# Mutating a nanobody against a DUF6916 protein

The target is a DUF6916 domain-containing protein from Burkholderiaceae.

Target sequence: MLSIPTHAELLEAIGQRFAFGTADGQTVDTVLVHAPSGIPMNERFVCYSATFELPAGVHLPQAVYRIGSPSGRAWDLLATPTRPTDDGRATLTVVVHSHADELANAAGSRNIT

Starting nanobody, numbered sequentially rather than by an antibody scheme: EVQLVESGGRLVRTGGSLRLSCAASGFTFSEYVMGWFRQAPGKEREVVAAIGPGGGATTHASFVKGRFTISRDNAKNTVYLQMNSLKPEDTAVYYCAAAERWYRLRVEGYSYWGQGTQVTVSS

Modelled complex:
């Protein structure tokens, strides 16, 4: 039931391919390259992000994407273009800033879908 | 203080096997990409293999595919390189390194480096 990925599962998946589904029905393969911790607004919140590298020459705008993980989990998340990689590939970044209670539910979920 | 300490390098015969270890401290090991690199005399340092923080993503250079396997144990803060079917051309100093980001078999993105362990493969 969780609508966001956990930080732990993002860290597990660094280097792996995630599928970004666009509103027009296309799918773009990405690679998760970084998932750093952020600073939450208070102790009831957590903050982390995930940066995805796009294929060479591919660019996508800020939008909500259906993001499918290599383990078969999927989420609808806002992703925003961020700094290109060193080899010039575009990136999209998702920021998660959520109540710890939602993360407790996500942390209890295994990749069972 | 970040430390990466490689061990396990030694002289082995062609066709032999060897397991390298790299013990890490001074950073949150489970959040870092780890890589093994090597440098032979007169050659540039090159990537051997890389492994993501959770251990689920690995990549290996084409010259070692099928012979070497990178792995990690986050409970022990250690990354390993299992080296099988060794050849004389595998003779090099092997380095462990750490990065925050996934760098597609590239040296430039690794921030922390060990001092290296010598592997020598004899005929």
């Amino acid at each position: 039931m969780l609508s966001i990925p956990t930080h732990a599962e993002l860290l597990e998946a660094i280097g792996q391919r995630f599928a970004f589904g666009t509103a027009d029905g296309q799918t773009v393969d990405t690679v998760l390259v970084h998932a750093p911790s952020g600073i939450p607004m208070n102790e009831r919140f957590v903050c982390y992000s995930a940066t995805f590298e796009l294929p060479a020459g591919v660019h996508l705008p800020q939008a909500v994407y259906r993001i499918g993980s290599p383990s078969g989990r999927a989420w609808d998340l806002l992703a925003t273009p961020t700094r290109p990689t060193d080899d010039g590939r575009a990136t999209l970044t998702v920021v998660v800033h959520s109540h710890a209670d939602e993360l407790a539910n996500a942390a209890g979920s295994r990749n069972i879908t | 203080e970040v430390q990466l300490v490689e061990s396990g390098g030694r002289l082995v015969r062609t066709g032999g096997s060897l397991r390298l270890s790299c013990a890490a401290s001074g950073f949150t090991f489970s959040e870092y990409v780890m890589g093994w690199f090597r440098q032979a005399p007169g050659k540039e340092r090159e990537v051997v293999a890389a492994i993501g923080p959770g251990g689920g993503a690995t990549t290996h250079a084409s010259f070692v595919k099928g012979r070497f396997t990178i792995s990690r144990d986050n409970a022990k803060n250690t990354v390993y390189l299992q080296m099988n079917s060794l050849k004389p051309e595998d003779t090099a100093v092997y380095y462990c390194a750490a990065a925050e980001r996934w760098y597609r078999l590239r040296v430039e993105g690794y921030s922390y480096w060990g001092q290296g362990t010598q592997v020598t493969v004899s005929s």

All structures and outcomes here are computed predictions, not measurements, and real binding may differ.

## Step 1: A57P and E100L

The nanobody's A57, in CDR2, rests against target G15 and Q16, while E100, in CDR3, only grazes target V33 and H34. In the A57P/E100L variant, predicted binding is weaker than in the starting design, which remains the incumbent, or best design so far.

The variant cannot be placed reliably on the target. Proline may strain CDR2 by restricting its backbone, but either mutation could be responsible.

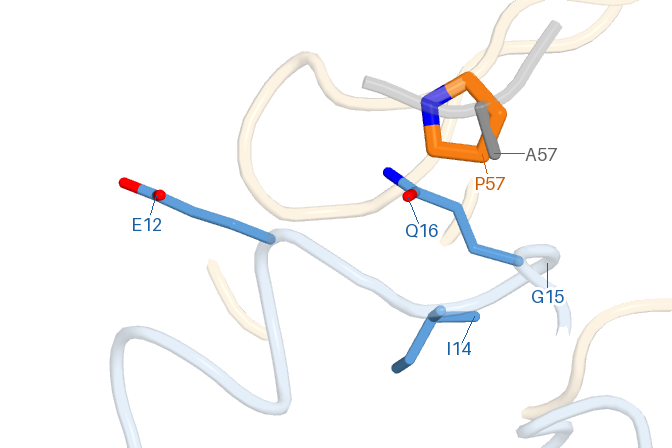
A57P near target E12, I14, G15 and Q16, with the old side chain gray, the new one orange and target residues blue. Here and below, any dashes link polar atoms that lie close in one sampled model; the discussion ignores those that don't recur across predictions.

## Step 2: R104F

R104 in CDR3 forms a salt bridge with target E53 but lies near the target's positively charged R89. The R104F variant, set against the incumbent, is predicted to be a weaker binder and is dropped.

Its binding position is uncertain. Phenylalanine keeps considerable bulk while offering E53 no charge partner, probably a poor trade on this charged patch.

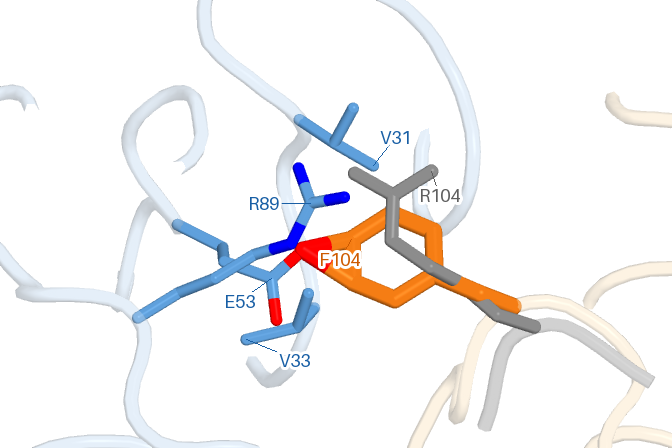
R104F beside target V31, V33, E53 and R89.

## Step 3: E100R and R101Q

In CDR3, E100 brushes target V33 and H34, and R101 both hydrogen-bonds to H34 and packs against it. According to the model, E100R with R101Q decreases binding, so the incumbent stays.

No dependable complex emerges. Reversing the charge at 100 or shortening the side chain at 101 could each disturb the fit around H34.

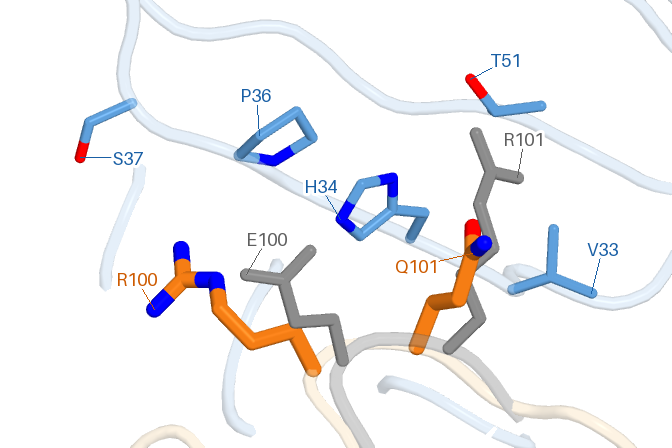
R101Q and E100R near target V33, H34, P36, S37 and T51.

## Step 4: A57L

The methyl group of binder A57 meets target G15 and Q16. With A57L, modelled binding is weaker than in the incumbent, and alanine is kept.

The model settles on no clear arrangement. A plausible reading is that CDR2 lies too close to this target strand to accommodate leucine.

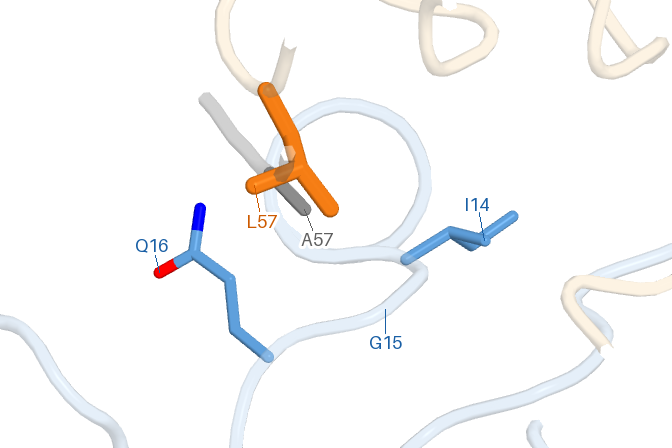
A57L beside target I14, G15 and Q16.

## Step 5: R101I

Binder R101, which packs and hydrogen-bonds with target H34, becomes a branched hydrophobic residue. Set against the incumbent, R101I is a roughly equivalent binder in the prediction, and arginine stays.

I101 loses the hydrogen bond but lies against both target V33 and H34. Nonpolar packing seems able to compensate for the polar contact here.

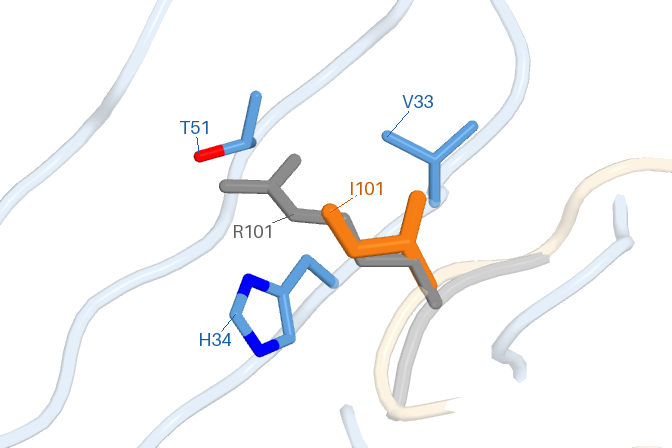
R101I with target V33, H34 and T51.

## Step 6: R104Y

Tyrosine replaces binder R104, the salt-bridge partner of target E53 and a neighbor of target R89. According to the model, R104Y decreases binding, and it is discarded.

The variant's placement is unreliable. Tyrosine's hydroxyl can form hydrogen bonds, but that apparently does not make a large neutral ring suit this site.

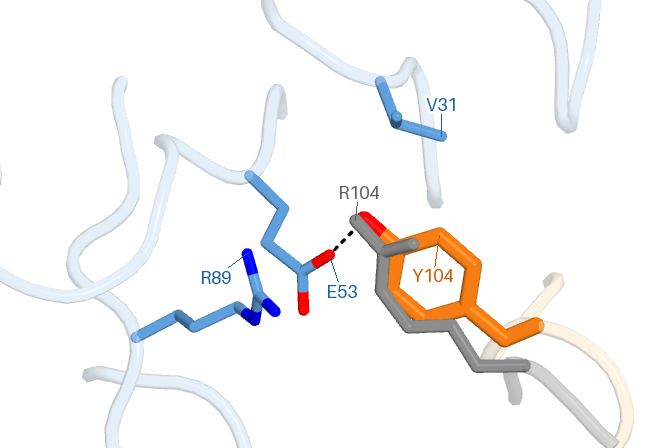
R104Y beside target V31, E53 and R89.

## Step 7: G56K

G56 in CDR2 has no side chain and makes only glancing contact with target Q16. In the G56K variant, predicted binding is stronger, making it the new incumbent.

K56 now packs against Q16. The gain probably comes from lysine's long hydrocarbon stem, which reaches surface that glycine cannot; no salt bridge appears.

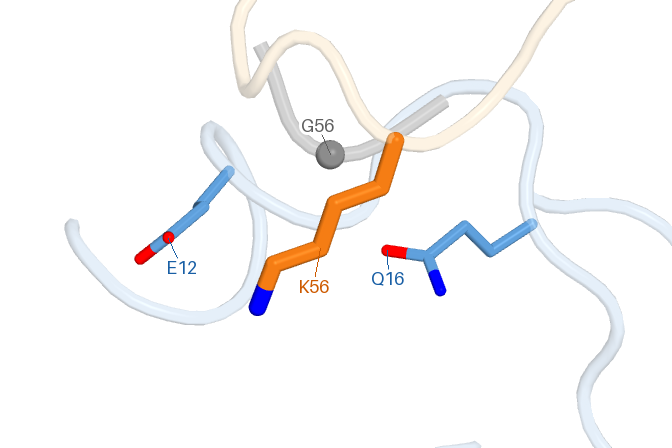
G56K near target E12 and Q16.

## Step 8: P53K

P53 in CDR2 sits against I14 in a target loop. Compared with the incumbent, the P53K variant is expected to be a far weaker binder, and proline stays.

No trustworthy complex is predicted. Proline offers isoleucine a compact nonpolar ring and stiffens its own loop, and a flexible, charged lysine may fail at both jobs.

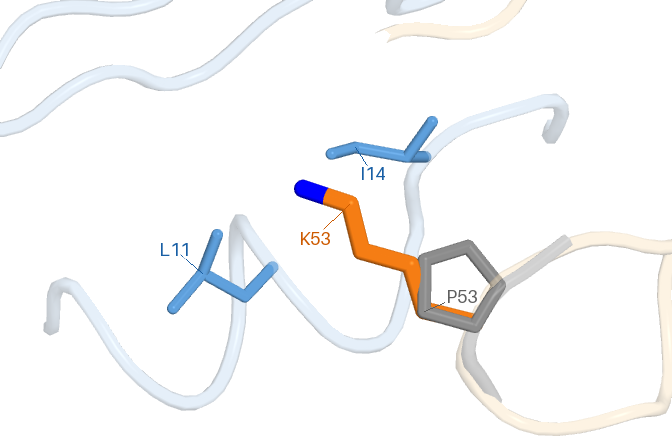
P53K, laid onto the earlier design's pose, with target L11 and I14.

## Step 9: G54N and R101N

G54 in CDR2 just reaches target E12, while binder R101 holds target H34. According to the model, changing both to asparagine greatly decreases binding, so neither mutation is kept.

The new contacts are uncertain. Asparagine may crowd position 54, or be too short at 101 to pack as arginine and isoleucine do.

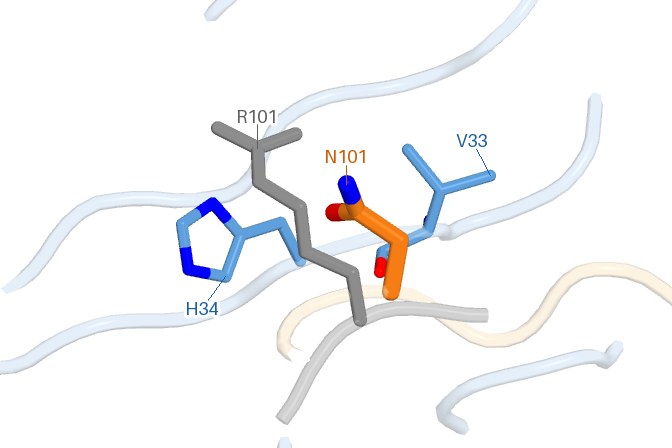
R101N beside target V33 and H34.

## Step 10: P53F

Binder P53, which leans on target I14, becomes a large aromatic residue. With P53F, computed binding is much weaker than in the incumbent, which stands.

The model cannot place this variant with confidence. Since both lysine and phenylalanine fare badly, proline's size or backbone shape likely matters more than hydrophobicity alone.

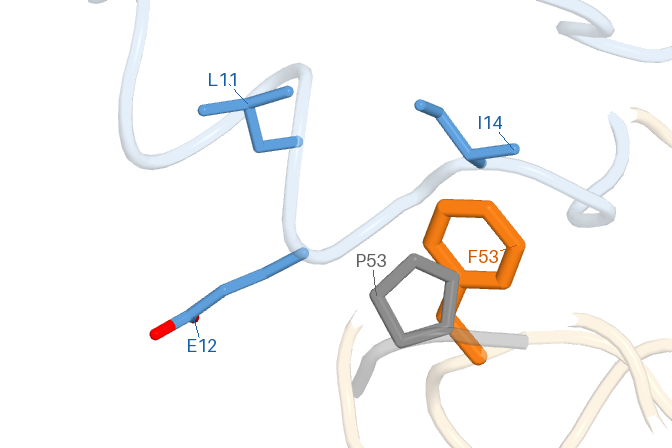
P53F near target L11, E12 and I14.

## Step 11: G54D and W102P

Binder G54 skims target E12. W102 in CDR3 packs against target G15 and V33, and its backbone hydrogen-bonds to that valine's backbone. Set against the incumbent, G54D/W102P is predicted to be a far weaker binder and is dropped.

No reliable arrangement emerges. Proline removes the broad indole ring and the backbone NH, while aspartate brings negative charge toward E12. Either could explain the loss.

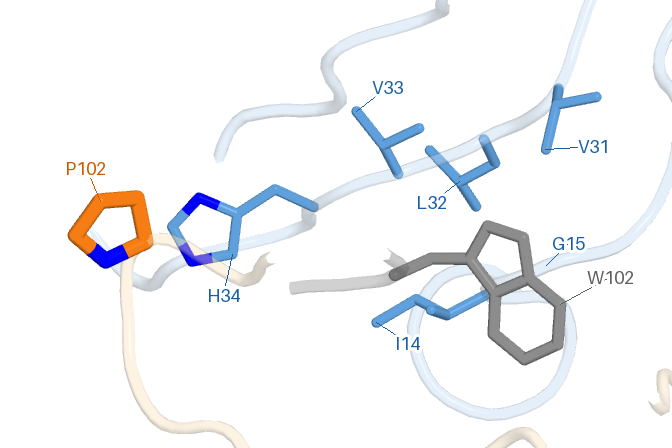
W102P, laid onto the earlier design's pose, with target I14, G15 and V31 through H34.

## Step 12: G54K and E100R

Binder G54 lightly touches target E12, and binder E100 grazes target I14, V33 and H34. According to the model, G54K with E100R sharply decreases binding, leaving the incumbent in place.

The variant's position is unresolved. Lysine might seem a good partner for E12, but losing glycine's flexibility or reversing the charge at 100 may outweigh any attraction.

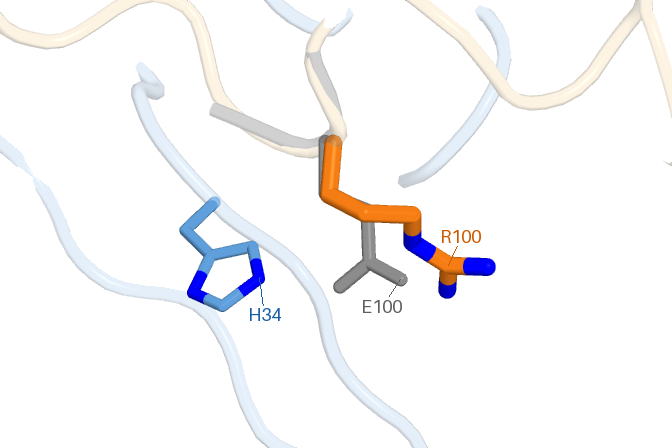
E100R, laid onto the earlier design's pose, with target H34.

## Step 13: E108R

E108 in CDR3 makes marginal contact with D86 in a target loop. In the E108R variant, predicted binding is stronger than in the incumbent, and the mutation is carried forward with G56K.

R108 has no persistent target contact, so direct contacts do not explain the gain. Removing a negative charge near target D86 and D87 may relieve repulsion.

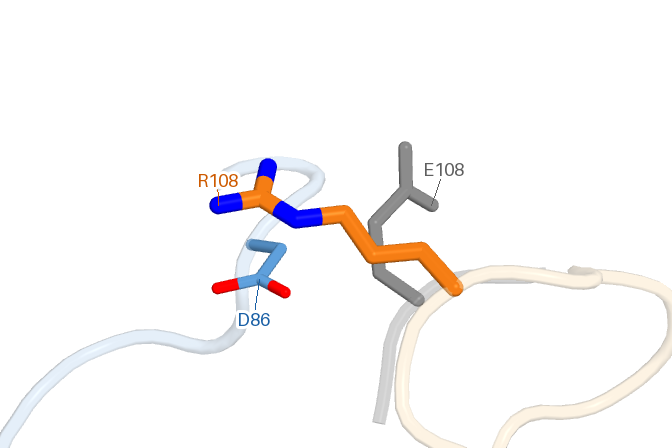
E108R near target D86.

## Step 14: A99S and R104G

In CDR3, A99 has no lasting target contact, while R104 pairs with target E53 close to target R89. The A99S/R104G variant is a stronger predicted binder than the incumbent and replaces it.

Neither new residue steadily touches the target, but binder R106 gains a salt bridge with E53. Glycine may give R106 room or flexibility that the aromatic rings do not, although a contribution from A99S cannot be excluded.

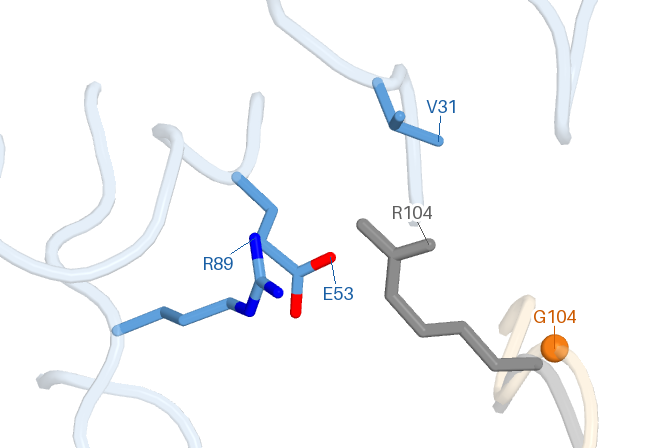
R104G beside target V31, E53 and R89.

## Step 15: V107T and R108Y

Neither V107 nor R108, both in CDR3, holds a consistent contact with the target. According to the model, V107T with R108Y increases binding, and both join the incumbent.

Y108 lies against target D86, T107 makes no stable contact, and binder P53 loses packing with target L11. The tyrosine's added surface is a plausible source of the gain, but neither mutation is tested alone.

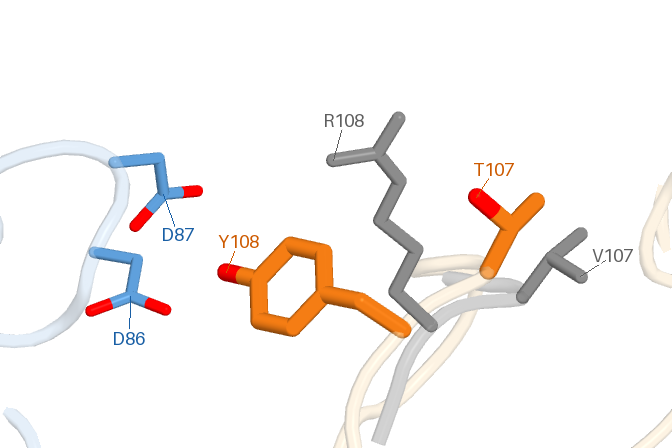
R108Y and V107T near target D86 and D87.

## Step 16: V33Q

The nanobody's own V33, in CDR1, only brushes target I14. With V33Q, modelled binding is far weaker than in the incumbent, so valine stays.

Q33 keeps no regular target contact. Binder Y108 gains packing and a hydrogen bond with target D87, but binder K56 loses its packing on target Q16. Valine may help position the neighboring loops, which would make it more important than its light contact suggests.

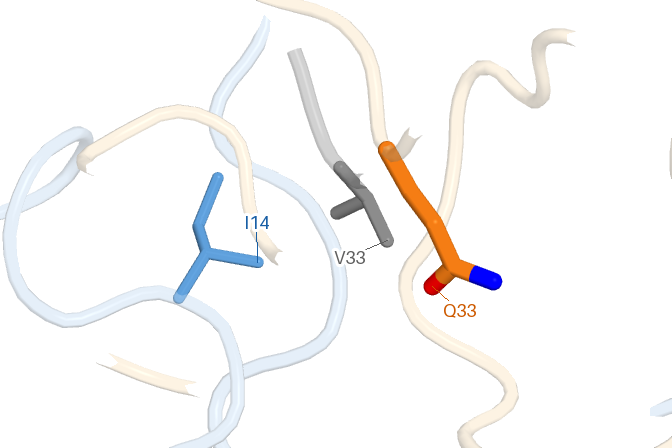
Binder V33Q near target I14.

## Step 17: G54A

Binder G54, at the edge of contact with target E12, gains a methyl group. Against the incumbent, G54A is expected to be a weaker binder and is not kept.

A54 does pack against E12, so the contacts do not explain the loss. The loop may need backbone angles that glycine adopts most easily, which would also fit the paired mutations at this position.

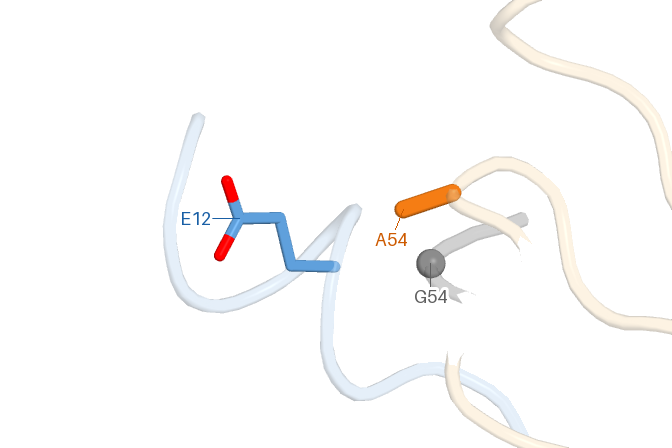
G54A beside target E12.

## Step 18: A57K

In the incumbent, binder A57 rests on target G15. According to the model, A57K greatly decreases binding, and alanine is retained.

K57 still meets G15, and binder E31, E100 and W102 gain contacts with target S37, H34 and I14, respectively. However, binder K56 no longer packs against target Q16. As with leucine, extra bulk may displace CDR2, and contacts gained elsewhere seem not to compensate.

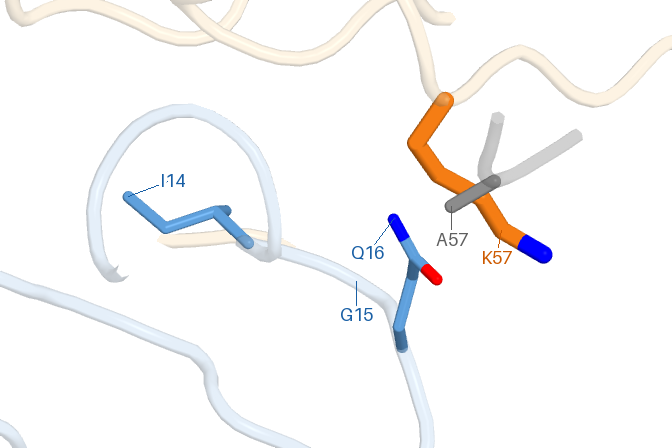
A57K with target I14, G15 and Q16.

## The resulting design

The overall best design comes from step 15 and carries G56K, A99S, R104G, V107T and E108Y relative to the start. Its predicted binding is far stronger than the starting nanobody's, and its interface is modelled with confidence.

Final sequence: EVQLVESGGRLVRTGGSLRLSCAASGFTFSEYVMGWFRQAPGKEREVVAAIGPGGKATTHASFVKGRFTISRDNAKNTVYLQMNSLKPEDTAVYYCAASERWYGLRTYGYSYWGQGTQVTVSS

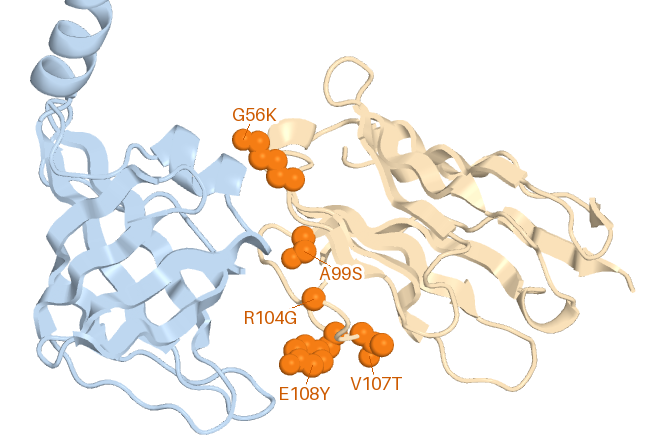
The whole final complex, with the target pale blue, the binder pale orange and side chains that differ from the start as orange spheres.

## What this target wants from a binder

The predictions favor a CDR3 that lies along the target strand at V33 and H34. Binder W102 supplies a broad ring against target G15 and V33, plus a backbone hydrogen bond. Position 101 suits a side chain that packs on H34, whether arginine or isoleucine.

Toward the target's acidic residues, they favor binder R106, which forms salt bridges with E53 and D87 despite nearby target R89, and a tyrosine at 108 against D86. Glycine at 104, tested only alongside S99, is preferred to an aromatic ring.

Along target L11 to Q16, the favored fit is close. Binder E31 rests on L11, P53 on I14, a small A57 on G15 and a long K56 on Q16, with glycine kept at 54.

The predictions argue against enlarging binder positions 53, 54 or 57, placing glutamine at 33, or leaving an acid at 108. Proline at 102 and replacements for E100 also look risky, though they appear only in paired mutations.